Ranking nanobody variants against a tail assembly chaperone

The target is a tail assembly chaperone, or possibly one domain of it.

Target sequence: MSKIVNITDKLNFEENPALQIGEMQVEVHADAETVLRLMGTFKDKDEADINTVTEMMGLLFDPEAVEQLCAMKKDGKKLSAKSLMVIVQEAMNLVMGEDSPGEQ

Starting binder, a 118-residue nanobody: QVQLVESGGGLVQAGGSLRLSCAASGFTPSTKLAAWFRRAPGKEREFVAAIKLISGSTFYTDSVKGRFTISRDHAKNTVSLQMNSLRPEDTAVYYCATLDLGILRMYWGQGTRVTVSA

Structure prediction before any mutation:
């Protein structure tokens, strides 16, 4: 039998941050691979358009969360493109702006 | 207005080294990242390296890890890319970039050409 070594207990896994949106708490993927892929969304663009924002949402959030955000309604109205942009901006700040002093 | 000017490109033989510099001005409080991208002939622009402007944390694409080093001089508003052990596949126009997280906007320099001959 080949030797198999379990190293799971030797690894350090960081907990992802989350956003509170109304009553929904949405986990944000903050790992290094997500950062690299987010940078890739800008490869040929100056400014994030709606297609870029949609791509970023798929990188930042689980598929179920993206579906819930896109289907979210208040008084029969969906989230505006500007509101989706705000959600992405806040998630990006959690991923890339984590260097705030005194944060737990 | 954000302005970025790259310098330091040129022709170098494989295995050689080159240092790119990016002079930056006009940052906003929301400008959190500086980065280098590159565009090889006939290809899309691709991410190379990034640095968080406050903490100094760095990120690299796999193909350059261990060979390239991104750094910043906050006092001079410069970002540098030290490229060692260069390969022909590193041949590209290299672009300095900054990301303003407050408006999700990338600002680009004009690019500097790097040619690595076999």
């Amino acid at each position: 039998m080949s030797k198999i070594v379990n190293i799971t207990d030797k690894l350090n896994f960081e907990e992802n941050p989350a956003l509170q949106i109304g009553e929904m708490q949405v986990e944000v993927h903050a790992d290094a691979e997500t950062v690299l892929r987010l940078m890739g969304t800008f490869k040929d663009k100056d400014e994030a358009d709606i297609n870029t924002v949609t791509e970023m949402m798929g990188l930042l959030f689980d598929p179920e969360a993206v579906e819930q955000l896109c289907a979210m309604k208040k008084d029969g109205k969906k989230l505006s493109a500007k509101s989706l942009m705000v959600i992405v901006q806040e998630a990006m700040n959690l991923v890339m702006g984590e260097d705030s002093p005194g944060e737990q | 207005q954000v302005q970025l000017v790259e310098s330091g490109g040129g022709l170098v033989q494989a295995g050689g080294s080159l240092r790119l510099s990016c002079a930056a001005s006009g940052f906003t409080p929301s400008t959190k990242l500086a980065a280098w991208f590159r565009r090889a002939p006939g290809k899309e622009r691709e991410f190379v390296a990034a640095i968080k402007l406050i903490s100094g944390s760095t990120f690299y694409t796999d193909s350059v890890k261990g060979r390239f080093t991104i750094s910043r001089d906050h006092a001079k508003n410069t970002v540098s890319l030290q490229m060692n052990s260069l390969r022909p596949e590193d041949t590209a126009v290299y672009y300095c970039a900054t990301l303003d997280l407050g408006i999700l906007r990338m600002y680009w320099g004009q690019g500097t050409r790097v040619t690595v001959s076999a």

The site combines a largely nonpolar helical surface, including target M39, F42, M92 and M96, with loops at target D44 to A48 and G97 to S100. Numbering runs sequentially along each chain and follows no antibody scheme. All structures and binding outcomes here are computed, not measured. Each mutant makes one or more swaps in the template, the best binder so far, and is compared with it.

1. Problem: What happens when F59->R in CDR2 is paired with L101->N in CDR3? Solution: The mutant scores below the template and is set aside. Binder position 59 shifts from target V35 to A32. N101 still touches target M92 and M96, adding a hydrogen bond to the M92 backbone. Both swaps put polar groups against nonpolar surface, a plausible cost that cannot be assigned to either alone.

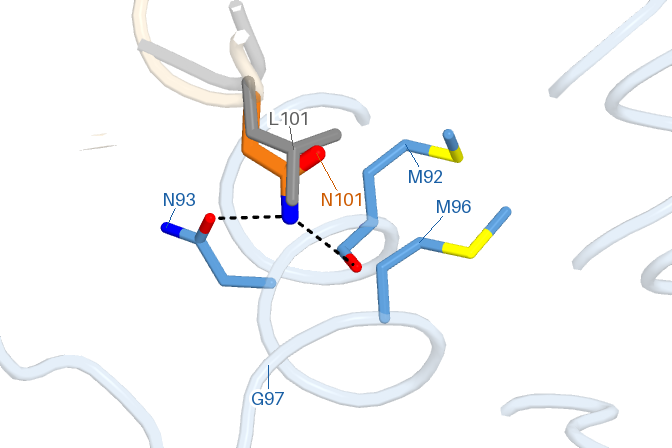
L101->N near target M92, N93 and M96, with the old side chain gray, the new one orange and target residues blue. Only one of the repeated predictions is pictured each time, with dashes for its possible hydrogen bonds; the text goes by what most predictions agree on, which may be fewer bonds.

2. Problem: How does S55->H in CDR2 fare? Solution: It scores about level, so the template stays. Serine has no steady partner, whereas histidine reaches target D99. Simply touching this loop appears to add little.

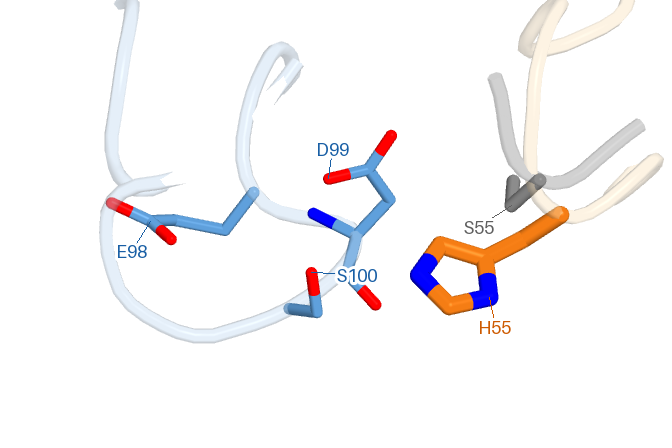
S55->H beside target E98, D99 and S100.

3. Problem: What about S55->N together with G102->A in CDR3? Solution: This mutant is predicted to bind better and becomes the template. Previously without a partner, binder position 55 now hydrogen bonds to target E103. A102 keeps the backbone hydrogen bond that glycine makes to target Q89, and alanine may stiffen CDR3. Either swap, or both, could supply the gain.

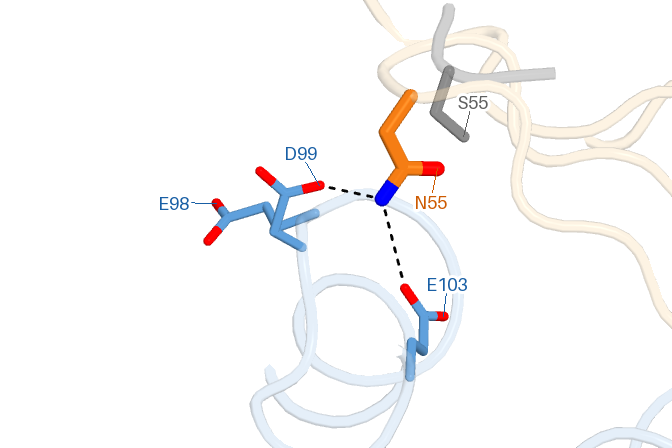
S55->N with target E98, D99 and E103.

4. Problem: Does L99->I in CDR3 make a difference? Solution: Predicted binding is weaker, and leucine stays. Both isomers rest against target F42, and the mutant even adds contacts from binder R45 and M106 to target D44 and D46, respectively. The contacts do not explain the loss, though isoleucine's branch near the backbone may fit less comfortably.

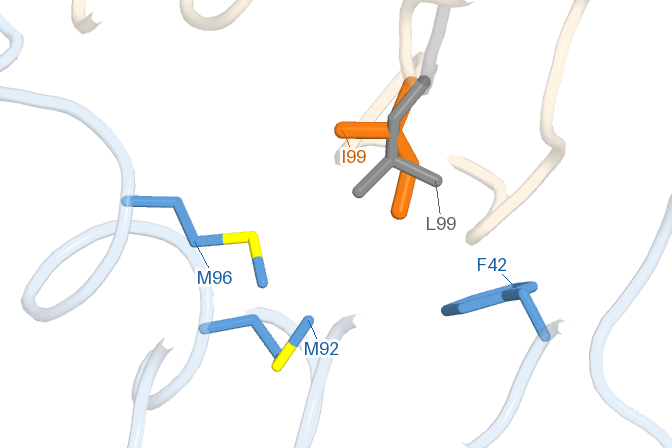
L99->I near target F42, M92 and M96.

5. Problem: How does F59->R do alongside M106->L in CDR3? Solution: The pair scores far below the template and is dropped. F59 touches target A32 and V35, but arginine touches only V35. L106 preserves methionine's contact with target F42 and its backbone bond to target D46. Elsewhere, binder E44 loses its salt bridge to target K43, and binder W108 its hydrogen bond to the target K45 backbone. The framework's hold may be disturbed, but neither swap is tested alone.

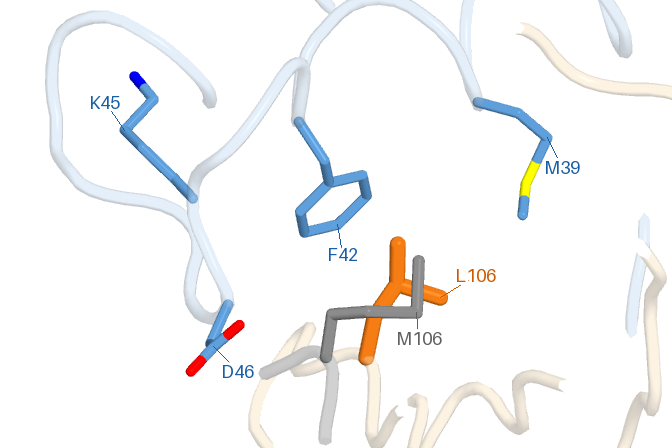
M106->L among target M39, F42, K45 and D46.

6. Problem: What does K52->Y do in CDR2? Solution: The mutant is predicted to bind worse, so lysine remains. K52 lies against target M96, hydrogen bonds to the backbone of target V95 and E98, and forms a salt bridge with target E103. Tyrosine touches target V35 and M96 but makes none of those polar links, which probably accounts for the drop. Binder K32 and L101 also lose touch with target G97 and M96, respectively.

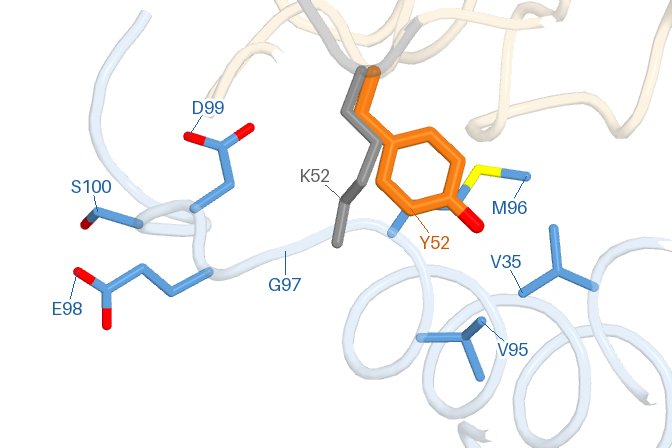
K52->Y with target V35, V95, M96 and E98.

7. Problem: Where does L33->V in CDR1 rank? Solution: It scores above the template and is carried forward. Like leucine, valine sits against target M39 and M96. Elsewhere, binder L104 gains contact with target M56, while binder L101 leaves target N93. The shorter side chain may let the surfaces settle together while staying nonpolar.

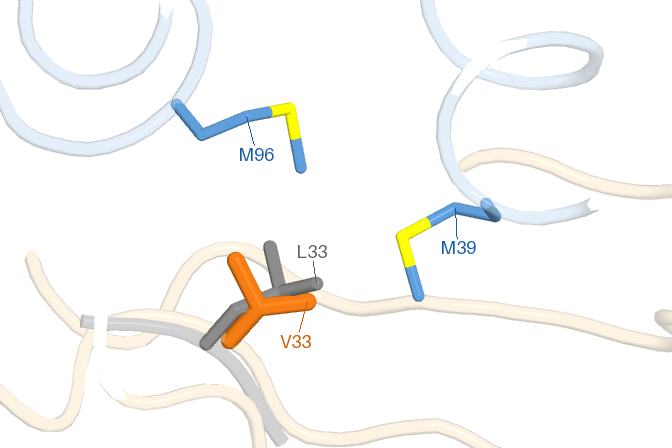
L33->V beside target M39 and M96.

8. Problem: What follows from combining K52->I and I54->N in CDR2? Solution: The mutant is predicted to bind more weakly, and neither swap is kept. I52 still touches target M96 but cannot reproduce lysine's hydrogen bonds to the target V95 and E98 backbone. Binder position 54 trades packing against target E98 for hydrogen bonds to that residue's backbone and to target D99. Losing lysine is a likely cause, given mutant 6, although this pair does not isolate it.

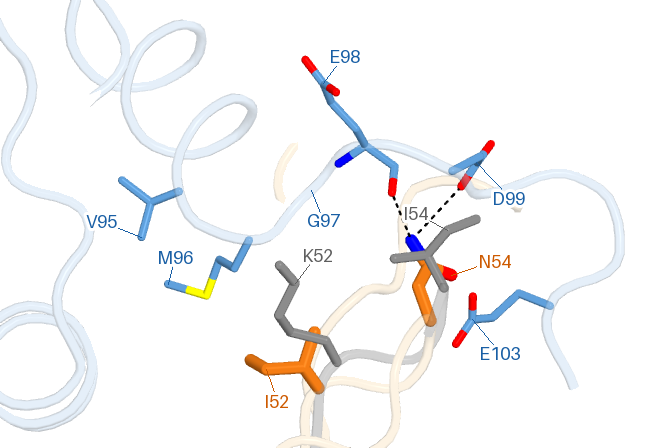
K52->I and I54->N near target V95, M96, E98 and D99.

9. Problem: How do the neighboring CDR3 swaps R105->H and M106->I perform? Solution: Together they score below the template, which stands. H105 touches target D46 and E47 and bonds to the D46 backbone, but arginine's salt bridge to E47 is gone. I106 retains the contact with target F42 and the backbone bond to D46. Binder F37 and L104 part from target K43 and M56, respectively. The lost charge, the altered shape or both could be responsible.

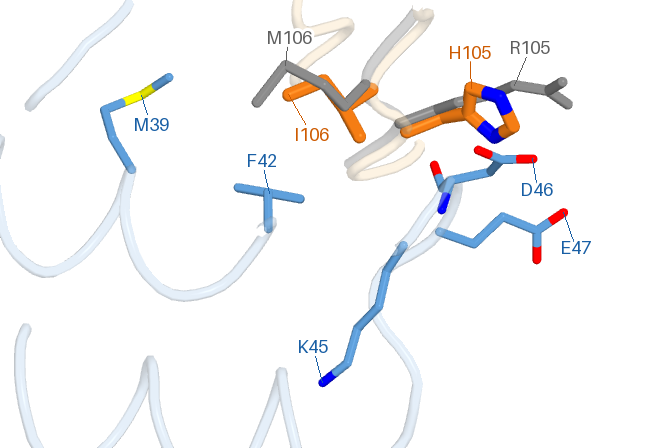
R105->H and M106->I with target M39, F42, D46 and E47.

10. Problem: What is the effect of L99->Q? Solution: Predicted binding is far worse, and the template is unchanged. Leucine presses against target F42, whereas glutamine only grazes target M39, F42 and M92. Binder F37, K52 and L104 lose contacts too. A polar amide probably pays to shed water here without finding a bonding partner.

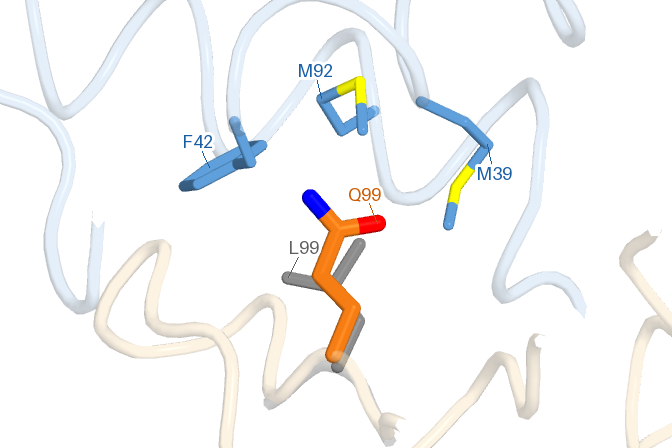
L99->Q among target M39, F42 and M92.

11. Problem: How does L99->I fare now that the template carries V33? Solution: It again scores below the template and is discarded. Contact with target F42 persists, but binder F37 and E44 lose target K43, and binder L104 loses target M56. Position 99 appears to need leucine's shape as well as its nonpolar character.

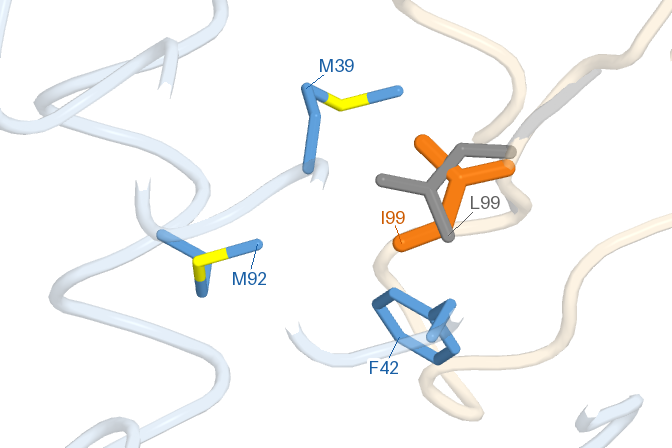
L99->I beside target M39, F42 and M92.

12. Problem: What comes of L101->V? Solution: The mutant is predicted to bind more tightly and takes over as template. Valine keeps leucine's contacts with target M92 and M96 and adds target N93. Binder K32 now reaches target M96 and binder L104 reaches target F42, although binder K52 loses its bond to the target E98 backbone. A compact side chain may allow closer seating against the helix.

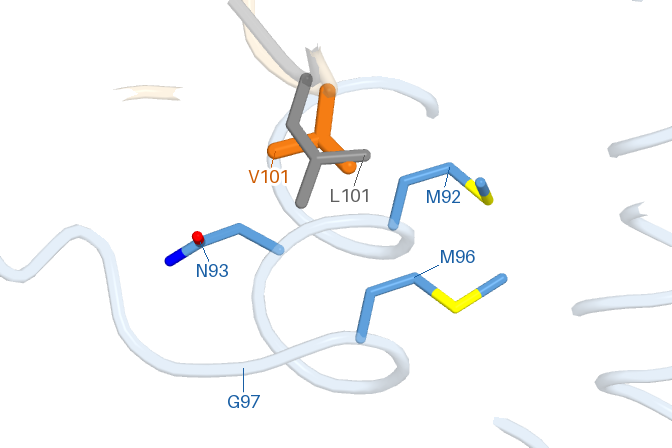
L101->V with target M92, N93 and M96.

13. Problem: Does P29->E in CDR1 change the ranking? Solution: It scores about the same, and proline stays. P29 only brushes target D99, and glutamate finds no lasting partner. Binder I54 and N55 pick up contacts with target E98 and D99, respectively, with no evident benefit.

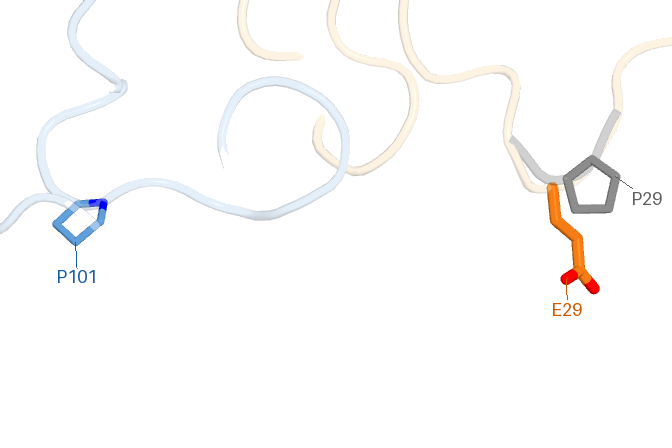
P29->E and target P101.

14. Problem: How does V101->H compare? Solution: It scores far below the template, so valine is retained. Histidine touches target M92 and N93 and hydrogen bonds to N93, but gives up target M96. Binder F37 and L104 lose target K43 and F42, respectively, while binder R45 gains a salt bridge to target D44. The larger, polar ring may shift the binder, costing more than the new bonds repay.

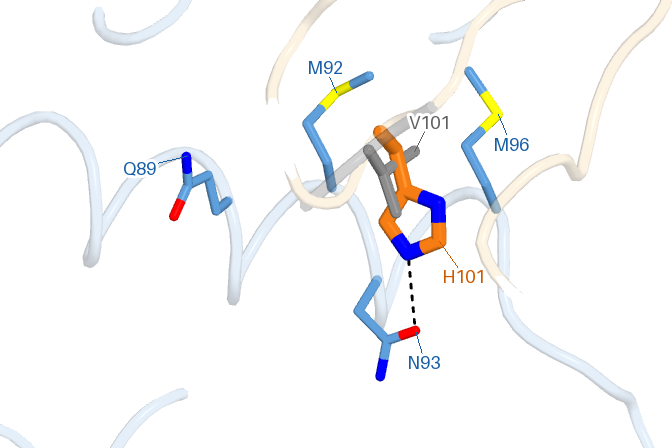
V101->H near target Q89, M92, N93 and M96.

15. Problem: What happens with F27->S in CDR1 plus V101->Y? Solution: This mutant is predicted to bind far more weakly and is not kept. Binder position 27 has no steady target contact before or after. Tyrosine keeps target N93 but loses M92 and M96, and binder F37 and L104 lose the same contacts as with histidine. That parallel suggests a ring fits poorly at 101, though F27->S could also affect the binder's own fold.

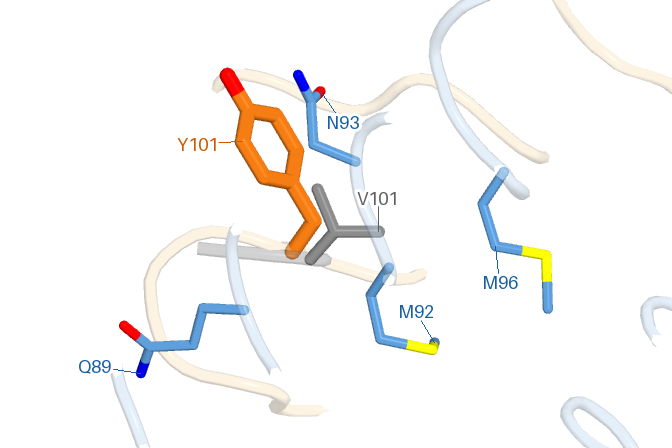
V101->Y beside target Q89, M92, N93 and M96.

16. Problem: What does P29->G do? Solution: Predicted binding is essentially unchanged, and the template stays. Glycine loses proline's faint contact with target D99, while binder I54, N55 and L104 gain contacts with target E98, D99 and V88, respectively. As with glutamate, position 29 seems too peripheral to matter much.

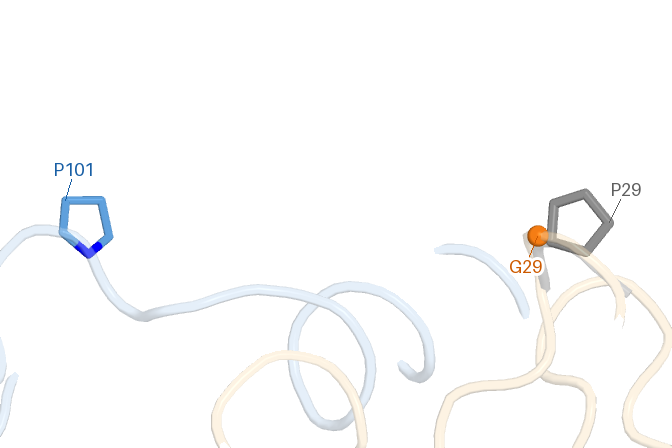
P29->G and target P101.

The best design is mutant 12, which carries L33->V, S55->N, L101->V and G102->A. It scores far above the start, and its interface is predicted with confidence.

Final sequence: QVQLVESGGGLVQAGGSLRLSCAASGFTPSTKVAAWFRRAPGKEREFVAAIKLINGSTFYTDSVKGRFTISRDHAKNTVSLQMNSLRPEDTAVYYCATLDVAILRMYWGQGTRVTVSA

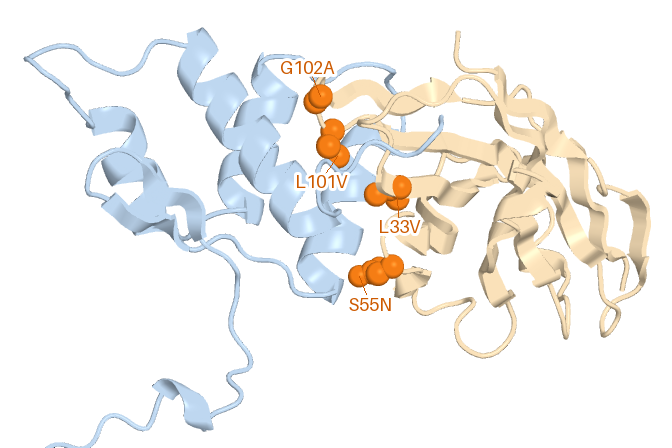
The final complex, with the target pale blue, the binder pale orange and side chains that differ from the start as orange spheres.

The predictions favor a binder that covers the target's methionines and F42 with closely fitting nonpolar side chains. That means valine at binder 33 and 101 and leucine at 99, supported by L104 and M106. The binder's aromatic F37, F47, F59 and W108 extend this surface, while its backbone at 102, 104 and 106 hydrogen bonds to target Q89, A48 and D46, respectively.

Around that core, the favored design keeps binder K52 for bonding to the target backbone, with salt bridges from binder K32, E44 and R105 to target D99, K43 and E47, respectively. Binder N55 and A102 are supported only as a pair, and position 29 tolerates both swaps tried. The predictions argue against isoleucine or glutamine at 99, rings at 101 and replacing K52, and less directly against arginine at 59 or changes at 105 and 106. They favor preserving the nonpolar fit over adding a hydrogen bond at its expense.